# Design review: an antibody Fv against a Pedobacter CSD domain-containing protein

Target, the CSD domain-containing protein: MRKGTIIHIDQSVGFGFIQDENEQEITFCLNLNENLSAGDLVEFKIELTAYGLTATNLRLLLHI

Starting Fv, VH and VL: VH: EVQLVQSGAEVKKPGESLKISCKGSGYGFDEGFVGWVRQMPGKGLEWMGIINLSNSNTRYSPSFQGQVTISADKSISTAYLQWSSLKASDTAMYYCARAEPGDDPSDIEIYWGQGTLVTVSS VL: QSVLTQPPSVSGAPGQRVTISCTGSSSNMGAGTIVHWYQQLPGTAPKLLIYGKKTSPSGVPDRFSGSKSGTSASLAITGLQSEDEADYYCQSDDSSLKTDVFGGGTKLTVL

Predicted complex (target, then binder):
Amino acid sequence: MRKGTIIHIDQSVGFGFIQDENEQEITFCLNLNENLSAGDLVEFKIELTAYGLTATNLRLLLHI
Amino acid sequence: EVQLVQSGAEVKKPGESLKISCKGSGYGFDEGFVGWVRQMPGKGLEWMGIINLSNSNTRYSPSFQGQVTISADKSISTAYLQWSSLKASDTAMYYCARAEPGDDPSDIEIYWGQGTLVTVSS
Amino acid sequence: QSVLTQPPSVSGAPGQRVTISCTGSSSNMGAGTIVHWYQQLPGTAPKLLIYGKKTSPSGVPDRFSGSKSGTSASLAITGLQSEDEADYYCQSDDSSLKTDVFGGGTKLTVL
């Protein structure tokens, strides 16, 4: 699992972006059943998809 | 190339039901998202909601929650917008839209349907 | 009433520069929020002009640019042309509402 911060969520397009610990931006797809916000710290896996390397299995680290 | 083709214009009476469609073509359309946007006559754009085609989950703008139903049939690459009982205030142009992100997050293209005009009057 | 505030209209002469403002709150126009701009020509579907700070890949001219400062964003159009006469909308994500929101739109008139 890698760690990063959500830097953007775009509900109209269904995608968001994470900045990881190396300042790399990584796209993730919204499941639309999560309560995620920009600024949230998350753990995630990176998988190769049709959209390239994407973040999957997001888990909030600081959401209480 | 991605294309979104919407169903034709509708003329309805208050109280009638309606289901309009947005059919996609091109690689990858059975994944990703379709959003719906309302534009009332002479007014601006309003985001209504979105469906994730992979899992059929939806999210609605608070103004539209409970007012419409967004659904999809992945086997025919089609998303739907549906009313159980139309009101005159539902008279508007309705657009579907889909984003195609690239490898770089800033390489976004958005494809729009041509619009479906819905007229609700006595 | 839109969540993001735009002037209802702006105008300019051919060759001039115009700007269209888009003002929000900390929940939809704060630091790190990405703002999109759309052009809608009369009788057509909207078209993406600006995604954040970058023009859309679909051939948007360099004379369109976006900027953001504080809780306000701006679309700048330089070298104004008659074909730029359209409605322009800003859009952002609202973290409190958990939804995207549009501005009310700005009608650009080329004199």

The site spans several target strands and their adjoining loops. At the start, VL faces the stretch from H8 to S12, along with F17. VH covers the loop from Q11 to V13, the surface around G14, F15, C29 and Y51, and the loop from L30 to E34.

Antibody residues carry a VH or VL label and are numbered sequentially along each chain; unlabelled residues are the target's. All structures and outcomes here are computed predictions, with no experiment behind them.

## VH CDR1, VH CDR2 and the VL loops

The first mutant combines F to Y at VH position 33, A to Y at VH position 99 and D to H at VL position 100. The predicted change in binding is a decrease. In the parent, VH F33 lies against G14, C29, L30 and L32, VH A99 meets V13, and VL D100 hydrogen-bonds to Q11 and S12. The mutant cannot be placed reliably, and no single edit can be blamed.

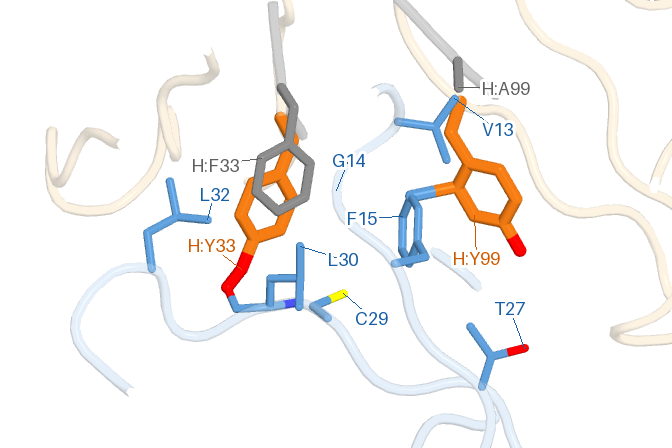
F to Y at VH 33 and A to Y at VH 99 near V13, C29 and L32, with old side chains gray, new ones orange and target residues blue. The close-ups each come from a single predicted structure, whose polar contacts are dashed; only those that persist from model to model count as bonds in the text.

For this binder, D to W at VL position 93 is predicted to be binding-neutral. Packing moves from I9 to Q11, while VL D100 loses a hydrogen bond to S12, plausibly an even trade.

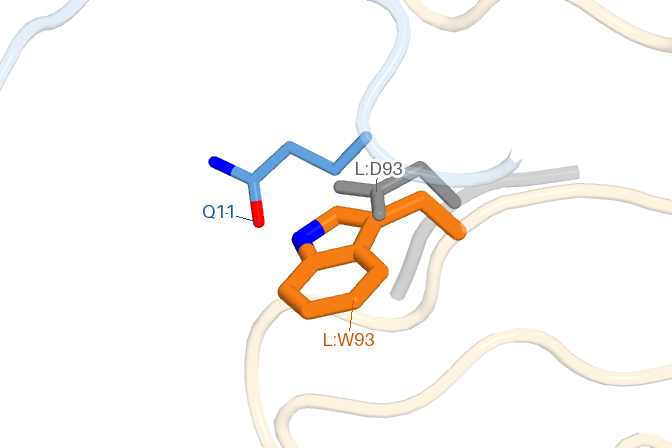
D to W at VL 93 beside Q11, with the old binder laid onto the new pose.

Changing N to Q at VH position 57, I to L at VH position 110 and Q to N at VL position 91 is neutral for modelled binding. VH Q57 bonds to the backbone of L32 instead of N31, and VH R59 gains a bond to N35. These may offset the bonds lost from VL 91 to S12 and from VH N52 to L30. VH 110 only grazes V13 either way.

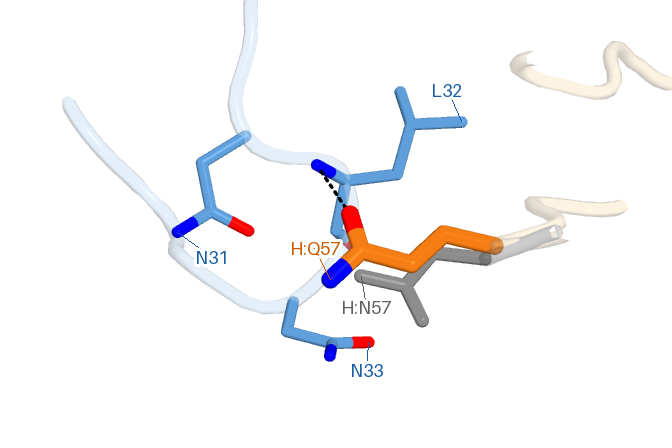
N to Q at VH 57 beside N31, L32 and N33.

For F to P at VH position 33 with D to W at VL position 93, the prediction is essentially no change. Proline keeps G14 and C29 and exchanges L30 and L32 for F15. VL W93 again meets Q11, and VH Y27 picks up A50. In this pairing, VH 33 need not be aromatic.

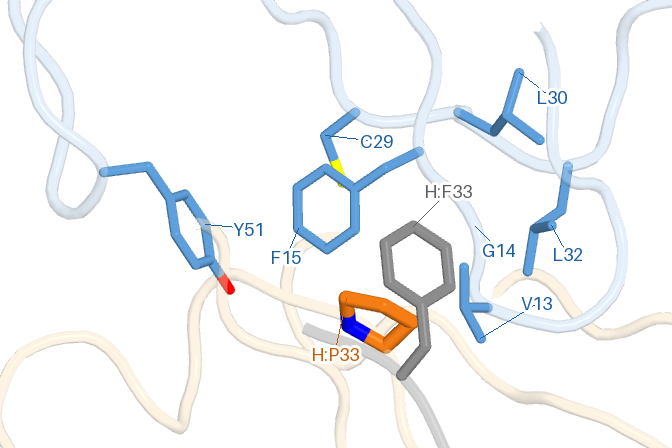
F to P at VH 33 among G14, F15, C29 and L32.

On its own, F to Y at VH position 33 is predicted to hinder binding, and it yields no dependable pose. Tyrosine adds only a hydroxyl, so the largely nonpolar patch around C29, L30 and L32 probably lacks either room or a partner for it.

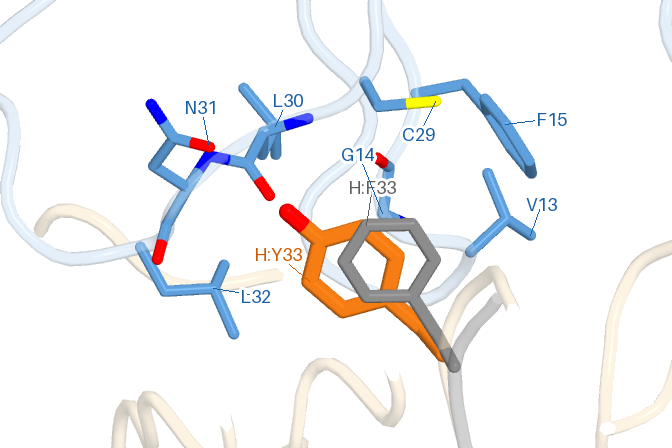
F to Y at VH 33 near C29, L30 and L32, laid onto the parent's pose.

Changing F to H at VH position 33, D to I at VH position 103 and D to K at VL position 93 hurts predicted binding. The edits replace side chains resting on the L32 patch and on I9, while VH D103 has no lasting contact to lose. The new arrangement is too uncertain to interpret.

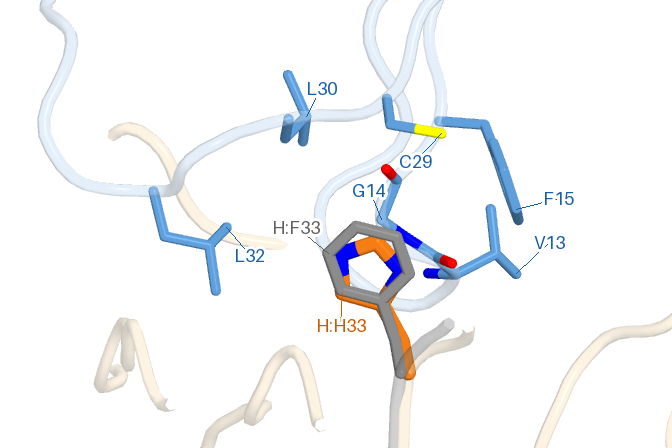
F to H at VH 33 near G14, C29 and L32, laid onto the parent's pose.

For N to S at VH position 52, R to T at VH position 59 and D to Y at VL position 93, the computed effect is weaker binding. In the parent, VH N52 bonds to the L30 backbone, and VH R59 to Q11 and the E34 backbone. Shorter side chains may not span those gaps, though there is no reliable pose and the VL edit may contribute.

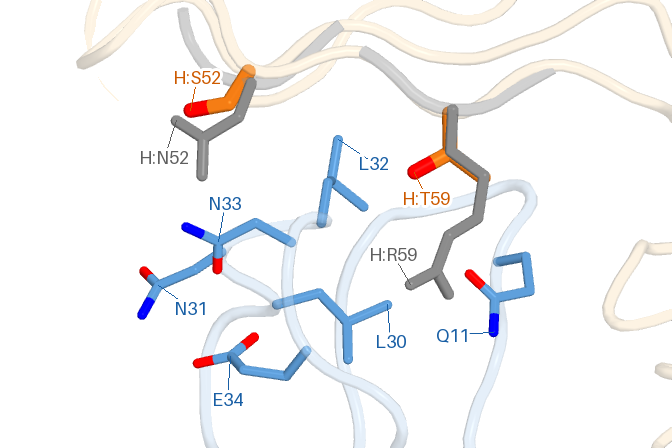
N to S at VH 52 and R to T at VH 59 near Q11, L30 and E34, laid onto the parent's pose.

For this binder, F to H at VH position 33, D to Y at VH position 103 and T to A at VL position 99 are together expected to hinder binding. No trustworthy pose emerges. Of the replaced residues, only VH F33 has substantial contacts, making its loss the likeliest cause.

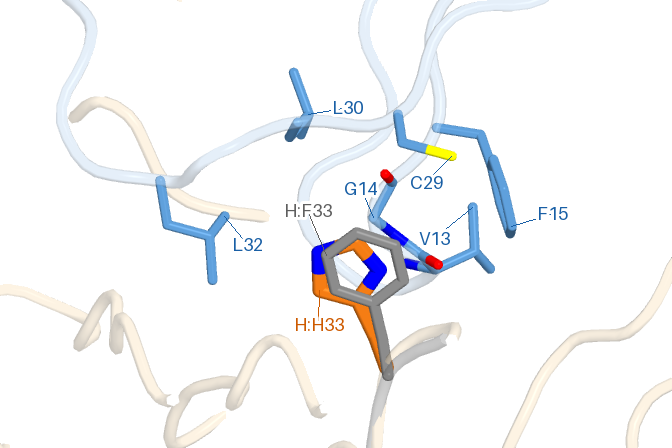
F to H at VH 33 near F15, C29 and L32, laid onto the parent's pose.

Changing F to L at VH position 33, T to V at VH position 58 and S to T at VL position 95 is neutral for predicted binding. Leucine keeps only L32, but VH N57 settles against L32 and VH A99 against F15, perhaps compensating. The other two positions have little or no contact.

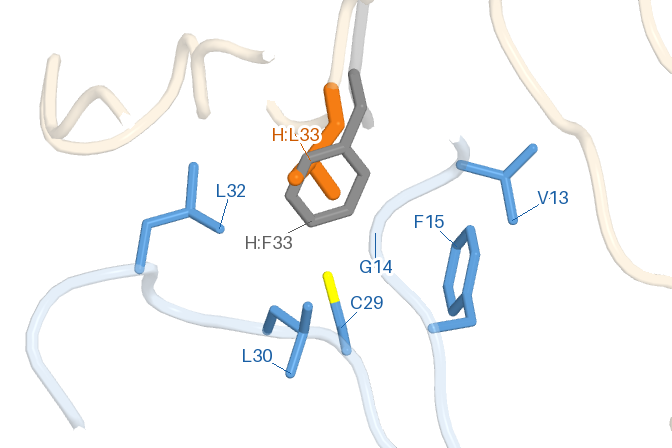
F to L at VH 33 near C29, L30 and L32.

For F to H at VH position 33 alone, the modelled change in binding is a decrease, again without a credible pose. This edit could therefore account for both earlier mutants containing it. With proline and leucine tolerated, the L32 patch seems to care more about nonpolar character than ring shape.

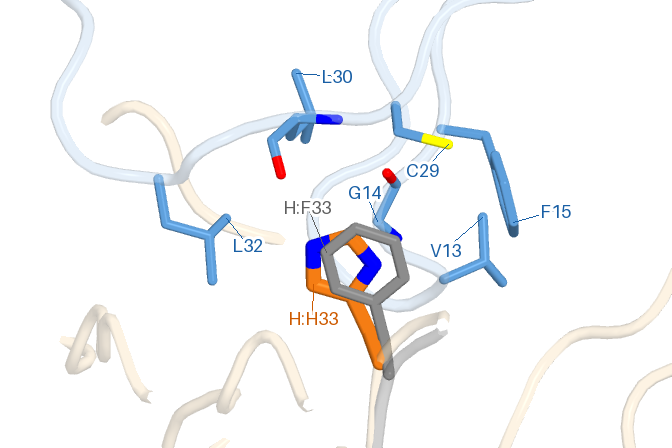
F to H at VH 33 near G14, L30 and L32, laid onto the parent's pose.

In this Fv, G to V at VL position 32 is predicted to be binding-neutral. Glycine brushes I7, whereas valine rests on A38, a peripheral contact that apparently adds little. The starting design remains the parent.

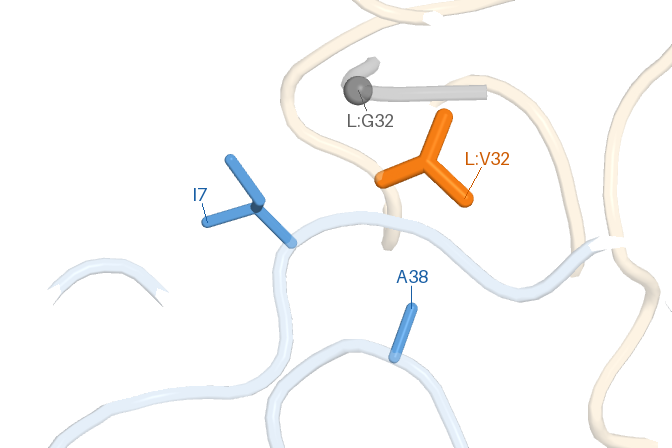
G to V at VL 32 with I7 and A38.

## VH CDR3 and the strand face

Changing A to P at VH position 99 and S to R at VH position 106 greatly helps predicted binding, and both edits enter the parent. Where serine has no stable contact, VH R106 lies against F17 and forms a salt bridge with E25. Arginine suits such a spot, offering a flat group to the ring and a positive charge to the acid. VH P99 keeps the V13 contact and may stiffen the loop. VH I108 also gains V13, and the VL K98 backbone bonds to Q11. Neither edit is tested alone, so they share the credit.

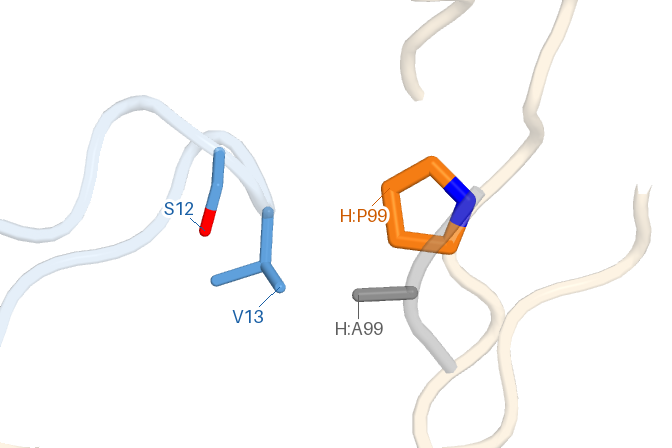
A to P at VH 99 beside S12 and V13.

## VH CDR2 and the N31 loop

For N to H at VH position 57, the predicted change in binding is a large decrease. The hydrogen bond to the N31 backbone gives way to packing on N33, and VH R59 stops resting against Q11. The ring probably cannot reproduce the amide's bonding geometry.

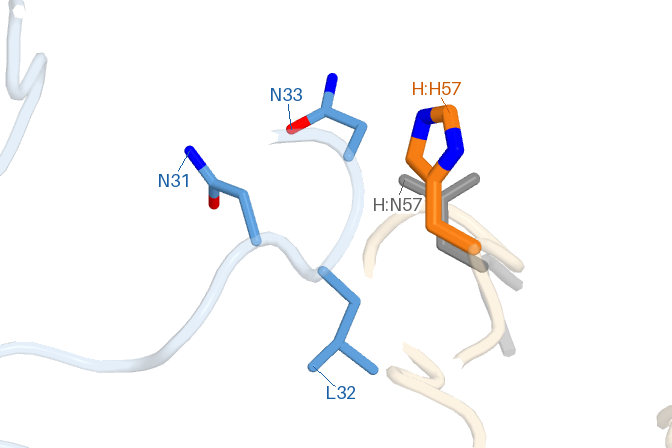
N to H at VH 57 beside N31, L32 and N33.

For this binder, N to F at VH position 57 with Y to N at VL position 51 is expected to hinder binding. Phenylalanine touches L32 and N33 but cannot make the backbone bond. The VL framework edit removes a hydrogen bond to D10 and contact with V13. Either loss could matter, and the contacts do not explain why histidine alone costs more.

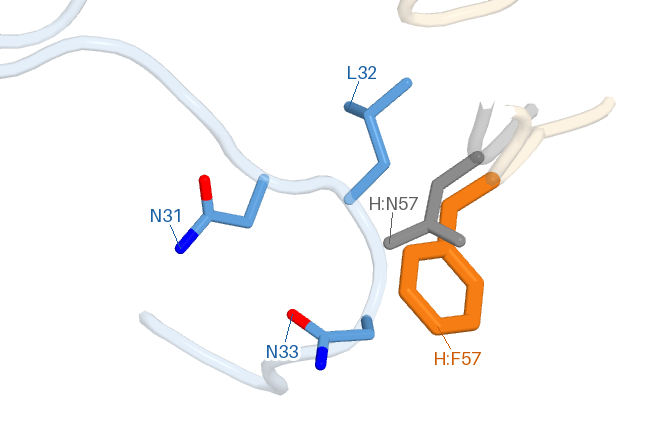
N to F at VH 57 beside N31, L32 and N33.

## VL and the stretch from D10 to S12

The H to K change at VL position 36 helps modelled binding and is carried forward. Histidine hydrogen-bonds to D10 and S12. Lysine keeps the S12 bond, makes a salt bridge with D10 and reaches V13, while VH W47 regains contact with S12. A full positive charge probably suits D10, especially with the acidic VL D100 nearby.

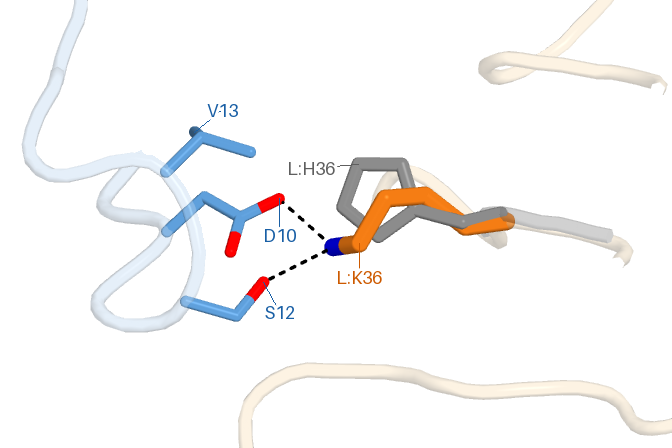
H to K at VL 36 with D10, S12 and V13.

For K back to H at VL position 36 with D to W at VL position 93, the computed change in binding is a decrease. The D10 salt bridge reverts to a hydrogen bond, which may explain the drop by itself. Tryptophan also substitutes packing for the hydrogen bonds that VL D93 makes to Q11 in this parent.

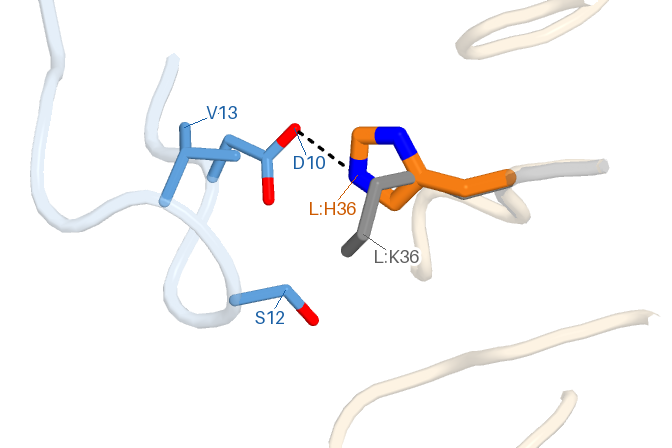
K to H at VL 36 near D10, S12 and V13, with the old binder laid onto the new pose.

For this binder, K to H at VL position 36, D to W at VL position 93 and D to G at VL position 100 are predicted to help binding. All three are kept. VL H36 hydrogen-bonds to D10, glycine gives up the aspartate's bonds to Q11 and S12, and VL W93 now covers both residues. Only the glycine distinguishes this mutant from the previous one, so it makes the difference in this background, perhaps by letting tryptophan settle against the loop. It also removes an acid near D10, although the previous mutant loses that close approach too and still falls behind.

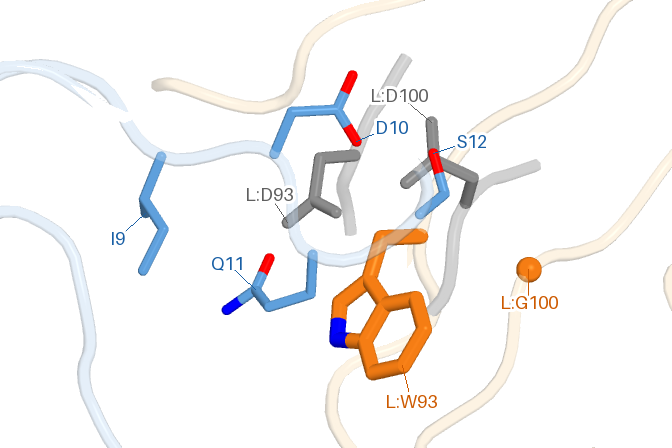
D to W at VL 93 and D to G at VL 100 with D10, Q11 and S12.

## The whole interface

This last mutant is the best overall and is predicted to bind far better than the start. It carries VH P99, VH R106, VL W93 and VL G100.

Final Fv: VH: EVQLVQSGAEVKKPGESLKISCKGSGYGFDEGFVGWVRQMPGKGLEWMGIINLSNSNTRYSPSFQGQVTISADKSISTAYLQWSSLKASDTAMYYCARPEPGDDPRDIEIYWGQGTLVTVSS VL: QSVLTQPPSVSGAPGQRVTISCTGSSSNMGAGTIVHWYQQLPGTAPKLLIYGKKTSPSGVPDRFSGSKSGTSASLAITGLQSEDEADYYCQSWDSSLKTGVFGGGTKLTVL

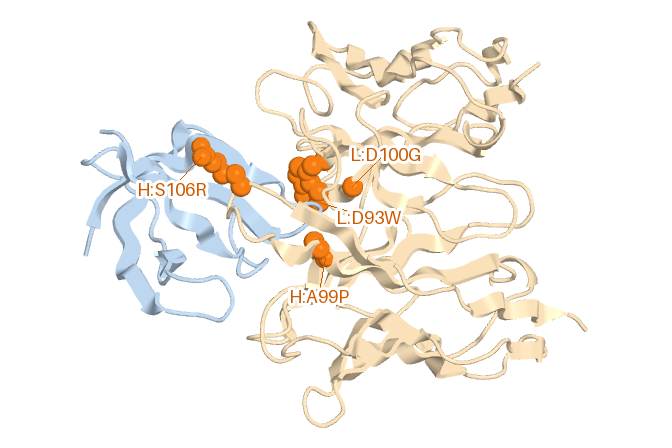
The final complex, with the target pale blue, the binder pale orange and side chains that differ from the start as orange spheres.

The predictions favor a nonpolar side chain at VH 33 against C29, L30 and L32, and disfavor tyrosine or histidine there. Along the backbone from L30 to E34, they favor hydrogen-bonding side chains at VH 52, 55, 57 and 59. An amide at VH 57 fares better than a ring, and shortening VH 52 and 59 together looks risky.

On the strand face, they favor VH P99 over V13 and F15, paired with VH R106 reaching F17 and E25. At D10 they favor hydrogen-bond donors or a positive charge, from VL 36 and VL Y51. Against Q11 and S12, they favor a bulky VL W93 when glycine replaces the acid at VL 100. Lysine at VL 36 improves predicted binding with the original VL CDR3, but is untested alongside that pair.